# Reshaping a nanobody against a ketosteroid isomerase-like protein

An aspartate on a helix marks this site on the target, a ketosteroid isomerase-like protein from Hephaestia caeni. In the starting model, a nanobody met it with a tyrosine and an arginine. All structures and changes in binding described here were predicted, not measured.

Target sequence: MTDTPESMNLLADRFFTAVEAGDIDMIANIYAEDGIIWKSFDEIETTAAQSLAYLAGARGRLRDVKYKNIRRSVFAGGFVQQHRYTCIRRSDGKAFDFPACLVVTVQDNRFVRIEEYYDSTNRKELISGD

Starting nanobody: QVQLQESGGGLVQAGGSLRLSCAASGSLSNMLLIGWYRQAPGKQRELVAHSTIGDIIAYADSVKGRFTISRDNAKNTVYLQMNSLKPEDTAVYYCNALLIISPKGWKRYWGQGTQVTVSS

A model of the two together, with the target as the first chain:
Amino acid sequence: MTDTPESMNLLADRFFTAVEAGDIDMIANIYAEDGIIWKSFDEIETTAAQSLAYLAGARGRLRDVKYKNIRRSVFAGGFVQQHRYTCIRRSDGKAFDFPACLVVTVQDNRFVRIEEYYDSTNRKELISGD
Amino acid sequence: QVQLQESGGGLVQAGGSLRLSCAASGSLSNMLLIGWYRQAPGKQRELVAHSTIGDIIAYADSVKGRFTISRDNAKNTVYLQMNSLKPEDTAVYYCNALLIISPKGWKRYWGQGTQVTVSS
Repeated sequence: MTDTPESMNLLADRFFTAVEAGDIDMIANIYAEDGIIWKSFDEIETTAAQSLAYLAGARGRLRDVKYKNIRRSVFAGGFVQQHRYTCIRRSDGKAFDFPACLVVTVQDNRFVRIEEYYDSTNRKELISGD
Repeated sequence: QVQLQESGGGLVQAGGSLRLSCAASGSLSNMLLIGWYRQAPGKQRELVAHSTIGDIIAYADSVKGRFTISRDNAKNTVYLQMNSLKPEDTAVYYCNALLIISPKGWKRYWGQGTQVTVSS
């Protein structure tokens, strides 16, 4: 039920809280099964299933994941969210803090597409570039 | 291809305890989480607790401090220890597992459910 700004914001809040908590059960309830995640740094489309598997392992690689300074604009069929993404990499304790922008398309209370805009340098450094 | 079998439900007096078990069998290699939902008469099915492959545990607010989820990986079994039971906990409890079944899909598997009834 995402046909009001209030319901769209509630769905978005639920999603980002779930990512911070590593609650992949909630994320799977929000993703459309045929959903797509696109990222600006490599312009590769990944599936919702690939994203779920990645997020299921994220807490083993990252801690203290937070979305800060959230600014969200709701539109018919989705939202745009600007925020800072912060976390600590477990392998070396390095802290990350960088700006991001997400454009999310919502259909039938499910995320059908997420377009993530990050600087490619930040993404590459975070994954340890091996 | 995955089968989930719950056990341990029953009738218990308020303030009592029960331990539910869920044995998982079949093709389990890509399981991302396993856990418990419940559904009371006339209500929507709700999350009770789950445990992910990365050992992240979540509980519904209504059961925090009273229920404990745990896993025995050697037996592919998840447990729900329910203490300080209340009449409001009366429901059918379902085991649920989420598995990646292909690069483009996942599937939830449900057990048949086990009845928990808490009398006042």

Numbering is sequential along each chain and follows no antibody scheme. Each set of swaps was made on the working design, the best one so far.

## 1. P103E

Binder Pro103, in CDR3, formed a backbone hydrogen bond with target Thr47. Following P103E, the complex was predicted to be about equally stable, and proline stayed. Glutamate kept the bond, as one might expect when it relies on the main chain.

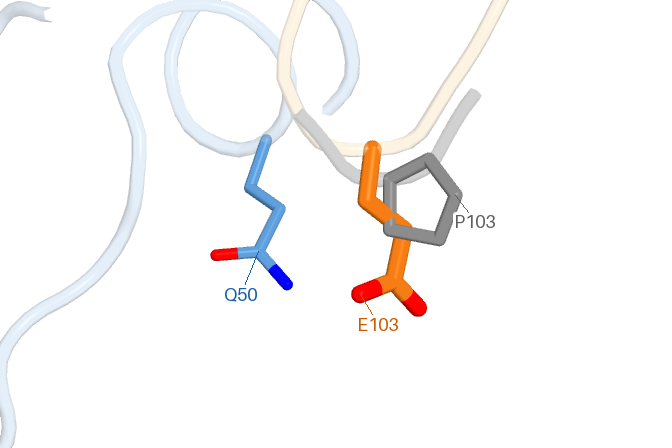
P103E near target Gln50, with the old side chain gray, the new one orange and target residues blue. The close-ups each come from a single predicted structure, whose polar contacts are dashed; the text follows the consensus of the predictions, so the two can differ.

## 2. L98Q/G105K

In CDR3, Leu98 grazed target Ala28 and Gly105 grazed target Ala49. With L98Q/G105K, the modelled association seemed to deteriorate, and the pair was dropped. No reliable pose emerged. A polar group at 98 or added bulk at 105 may have disturbed the loop.

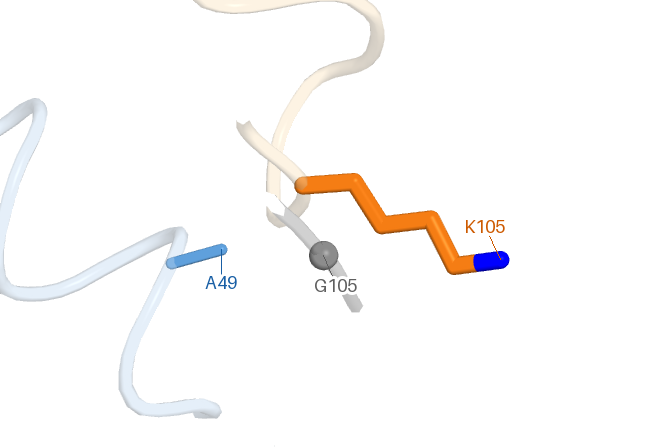
G105K by target Ala49, with the variant overlaid on the earlier design's pose.

## 3. L98P/R108M

Leu98 lay at the edge of target Ala28, while CDR3's Arg108 formed a salt bridge with target Asp25 and hydrogen bonds to its backbone and to Asn29. The L98P/R108M variant performed much worse than the working design in the prediction and was discarded. Its placement was uncertain. Methionine cannot replace arginine's polar bonds, and proline restricts the backbone, so either could be responsible.

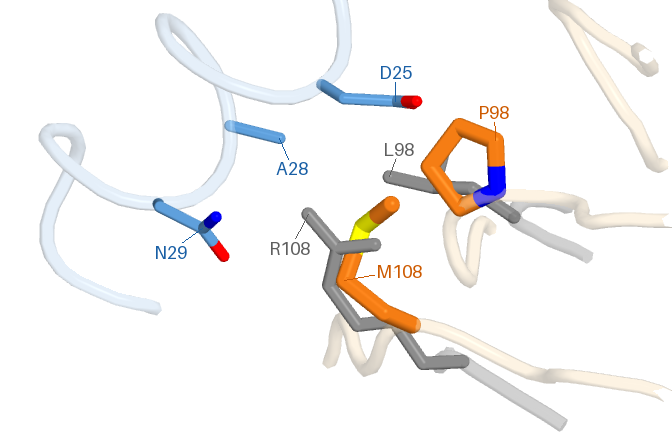
L98P/R108M with target Asp25, Ala28 and Asn29.

## 4. A58I/I100V

Ala58 in CDR2 had no lasting contact, and Ile100 in CDR3 rested on target Ala49. Swapping in A58I/I100V left a stronger predicted binder, which became the working design.

Ile58 reached target Ala21 and Asp23, while Val100 only brushed Ala49. Binder Ile53 and Gly54 also engaged target Ala56, through packing and a backbone hydrogen bond respectively. A better seated CDR2 is a plausible explanation, though neither swap was tested alone.

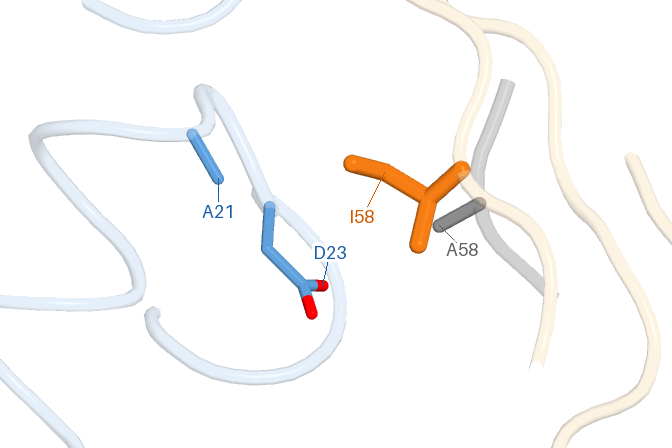
A58I with target Ala21 and Asp23.

## 5. N30G/I57E

Neither Asn30 in CDR1 nor Ile57 in CDR2 touched the target consistently. Computed binding for N30G/I57E showed a gain, and both swaps were carried forward. The new residues stayed clear too, while binder Gly54 lost its bond to target Ala56 and binder Ile56 left target Gly22. The contacts do not explain the gain.

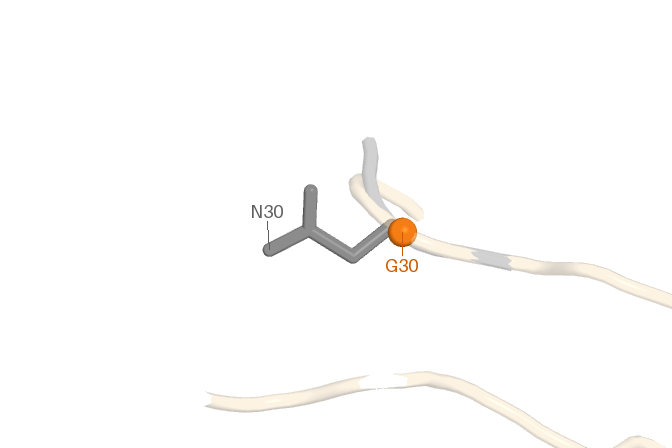
N30G, with no target residue close enough to draw.

## 6. L33F/T52Y

Leu33 in CDR1 lay against target Ile24 and Asp25, and Thr52 in CDR2 skimmed target Gly22 and Ile24. Under L33F/T52Y, the predicted interface became much weaker, and the working design stood.

Phe33 kept leucine's partners. Tyr52 hydrogen-bonded to the Gly22 backbone and pressed on target Ile24, Ala56 and Arg59. However, binder Tyr37 shifted its hydrogen bond from target Asp25 to Asp23, binder His50 left Asp25, and binder Ile53 left Ala56. The added bulk probably pushed the surfaces out of register, showing how new contacts can cost existing ones.

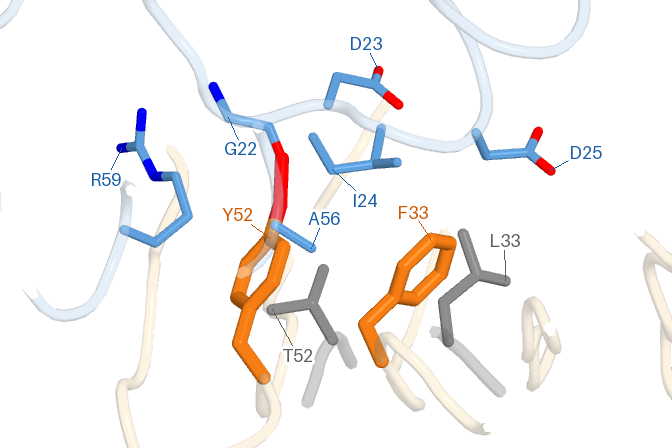
L33F/T52Y with target Gly22, Ile24, Asp25, Ala56 and Arg59.

## 7. W106K

CDR3's Trp106 nestled among target Ala28, Tyr31, Glu33, Ala48, Ala49 and Leu52. Following W106K, the complex was predicted to be much less stable, so tryptophan stayed. Lysine gained a salt bridge with Glu33 but packed only against Ala28 and Leu52. A charge pair apparently could not replace a broad ring in this largely nonpolar patch.

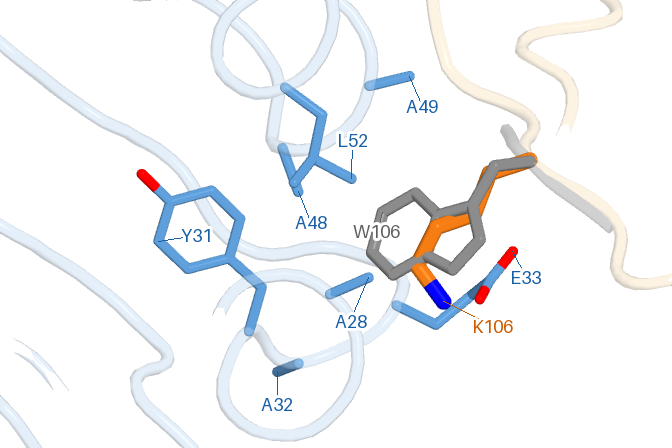
W106K with target Ala28, Tyr31, Glu33, Ala48, Ala49 and Leu52.

## 8. P103T/K104S

Pro103 held its backbone bond to target Thr47, and its neighbor Lys104 lightly touched target Glu33, Thr47 and Ala49. With P103T/K104S, the modelled association seemed to hold, and neither swap was adopted. The contacts were unchanged, suggesting that lysine's charge contributed little.

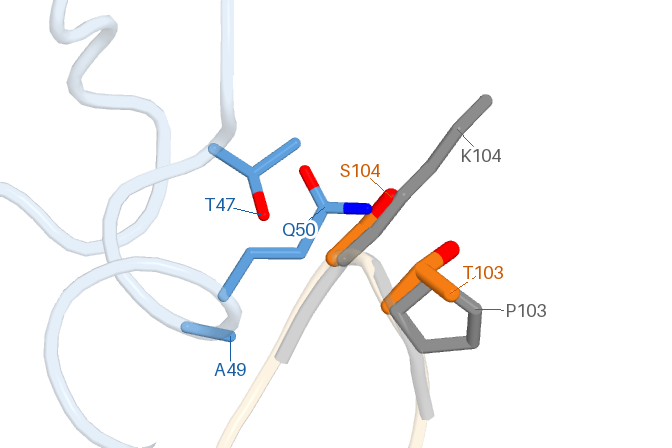
P103T/K104S with target Thr47, Ala49 and Gln50.

## 9. P103T

This design changed only Pro103, the partner of target Thr47. The P103T variant was computed to perform on par with the working design, which was retained. Threonine preserved the backbone bond and added packing on target Gln50, to no evident benefit.

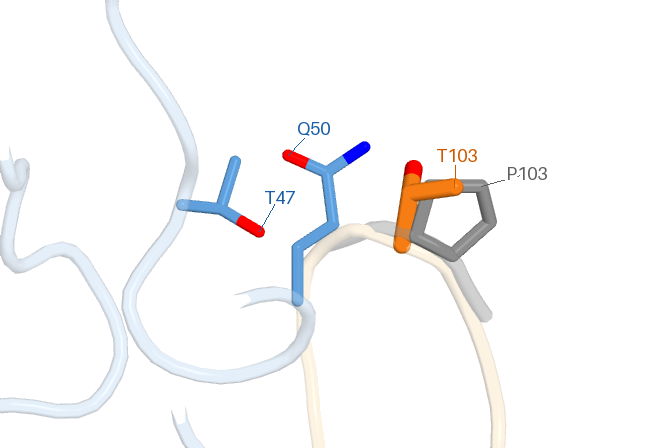
P103T with target Thr47 and Gln50.

## 10. S102D/P103V

Ser102 in CDR3 just reached target Ala49, beside Pro103 and its bond to target Thr47. Swapping in S102D/P103V left an about equally good predicted binder, so nothing was carried forward. Asp102 remained peripheral, while Val103 kept the bond and leaned on target Gln50. This stretch seemed indifferent to the side chains tried.

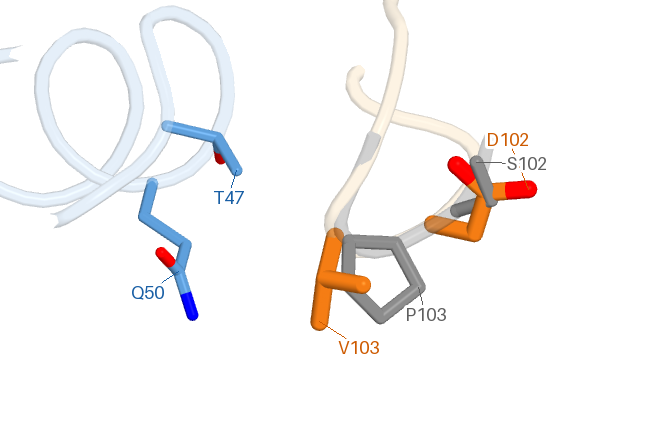
S102D/P103V with target Thr47 and Gln50.

## 11. T52N

Binder Thr52 made glancing contact with target Gly22 and Ile24. For T52N, computed binding came out level with the working design, and threonine stayed. Asparagine hydrogen-bonded to the Gly22 backbone, but such a bond may merely repay the cost of shedding water.

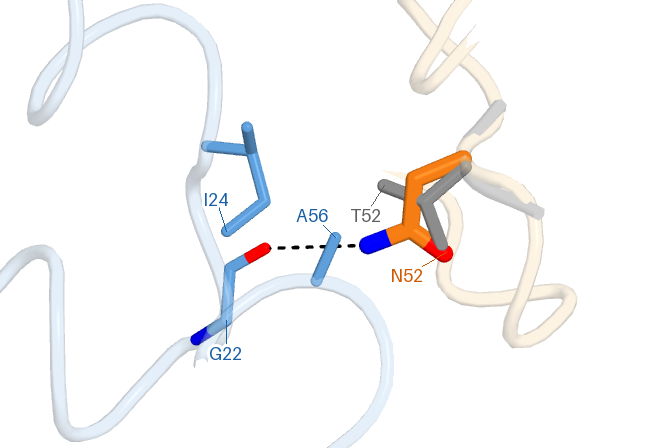
T52N with target Gly22, Ile24 and Ala56.

## 12. I58H/W106L

Binder Ile58 sat against target Asp23, and Trp106 covered the patch around target Tyr31. Under I58H/W106L, the predicted interface became weaker, and the pair was set aside.

His58 packed on target Ala21 and Asp23 and bonded to the Ala21 backbone. Leu106 retained only target Ala49 and Leu52. Among other shifts, binder Tyr37 gained a bond to target Asn29 and binder Leu32 left target Ala56. Given the W106K result, losing the ring was the likelier cause.

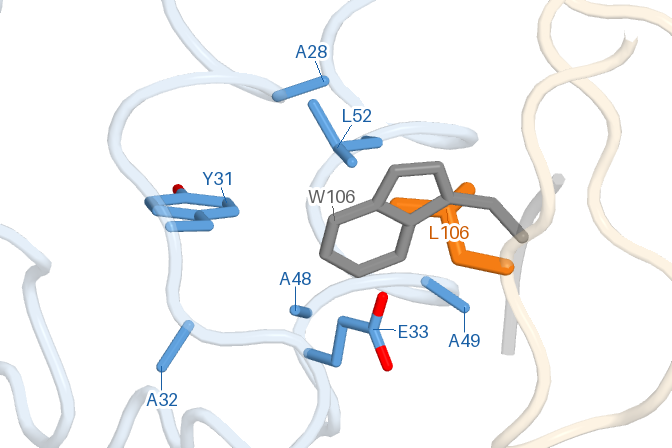
W106L with target Ala28, Tyr31, Glu33, Ala48, Ala49 and Leu52.

## 13. L32F/G105Q

Leu32 in CDR1 fitted against target Leu52, Ala53 and Ala56, while Gly105 skirted target Ala49. Following L32F/G105Q, the complex was predicted to be far less stable, and both swaps were rejected. The model settled on no dependable pose. Both residues grew, so crowding at either position was possible.

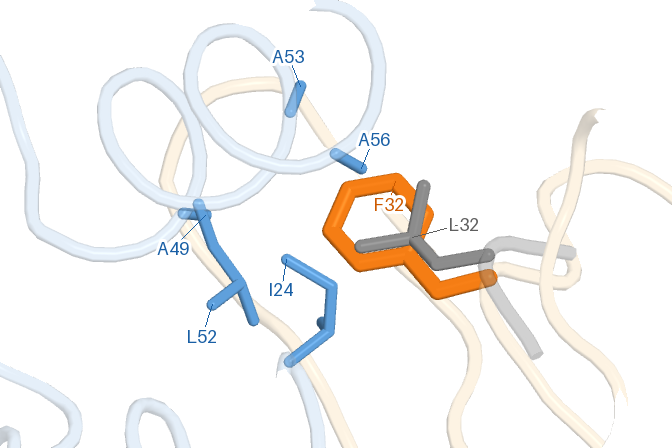
L32F with target Ile24, Ala49, Leu52, Ala53 and Ala56.

## 14. G54A

Gly54 in CDR2 only brushed target Ala56. With G54A, the modelled association seemed to improve, making this the new working design. Ala54 packed against target Arg59. Its methyl group probably added nonpolar contact with arginine's long side chain, and may also have stiffened the loop.

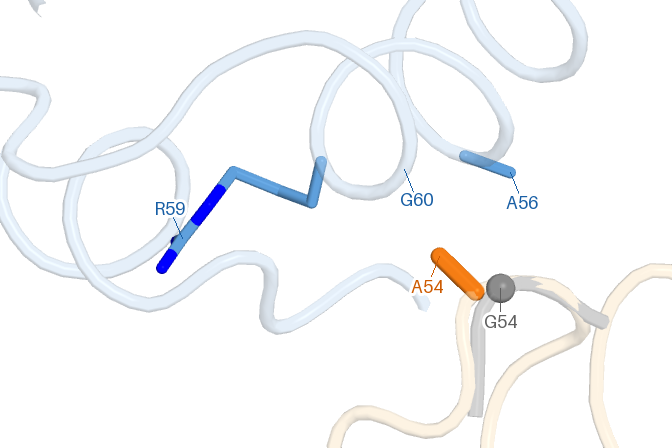
G54A with target Ala56, Arg59 and Gly60.

## 15. I53F

Ile53 in CDR2 rested on target Ala56. The I53F variant performed worse than the working design in the prediction, so isoleucine stayed. Phenylalanine found no stable contact, and binder Ala54 lost target Arg59, although binder Leu98 gained packing on target Ala28. The ring probably fitted poorly against the helix and displaced its neighbor.

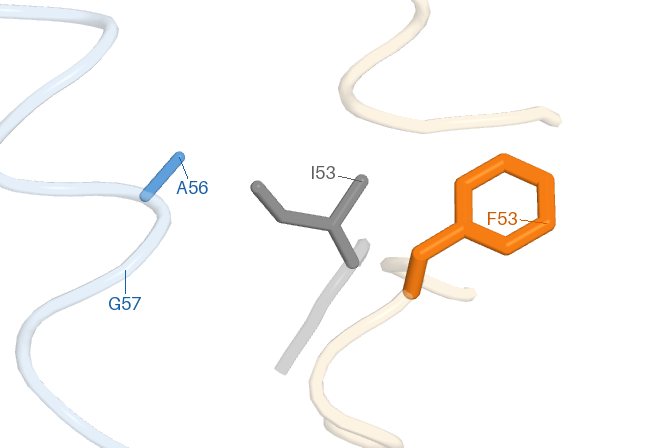
I53F with target Ala56 and Gly57.

## 16. L32F/I58V

Binder Leu32 contacted target Ile24, Leu52, Ala53 and Ala56, and binder Ile58 contacted target Ala21 and Asp23. Swapping in L32F/I58V left a much weaker predicted binder, which was discarded. No pose could be trusted. Both designs containing Phe32 fared this way, pointing to a space too tight for the ring, though L32F was never tried alone.

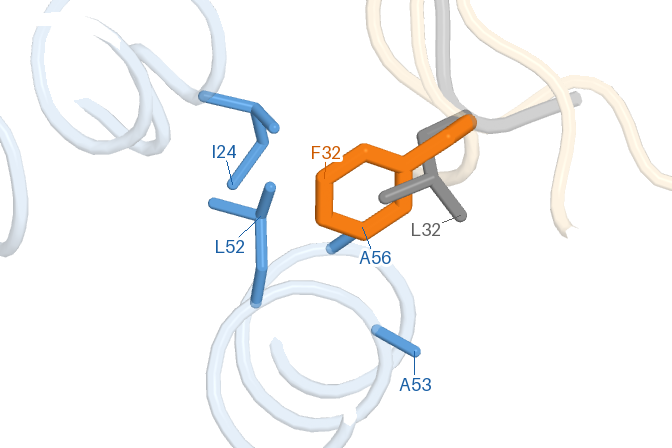
L32F with target Ile24, Leu52, Ala53 and Ala56, with the variant overlaid on the earlier design's pose.

## The final design

Design 14 was the best overall, carrying N30G/G54A/I57E/A58I/I100V. It was predicted to bind far better than the starting nanobody, with a confidently modelled interface.

Final nanobody: QVQLQESGGGLVQAGGSLRLSCAASGSLSGMLLIGWYRQAPGKQRELVAHSTIADIEIYADSVKGRFTISRDNAKNTVYLQMNSLKPEDTAVYYCNALLVISPKGWKRYWGQGTQVTVSS

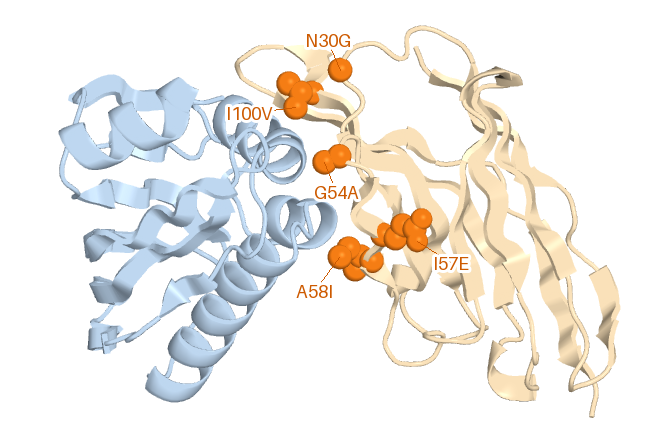
The final complex, with the target pale blue, the binder pale orange and side chains that differ from the start as orange spheres.

## What this target wants

The predictions favor a broad aromatic side chain at binder position 106, where tryptophan covered the patch around target Tyr31 and Leu52. They also favor preserving the contacts around target Asp25: Arg108 for charge, Tyr37 for hydrogen bonding, and Leu33 and His50 for packing. That evidence is less direct, since none of these was changed alone.

Elsewhere, the models prefer aliphatic residues of modest size: Leu32 and Ile53 against the helix bearing target Ala56, Ala54 and Ile56 against target Arg59, Ile58 against target Ala21 and Asp23, and Val100 against target Ala49. Positions 102 to 104 tolerated varied side chains, with the backbone bond to target Thr47 always intact.

The predictions argue against an aromatic ring at 53 and, from paired swaps only, against rings at 32, 33 or 52 and changes at 98 or 105. They give no support to trading a close fit for an extra hydrogen bond or salt bridge.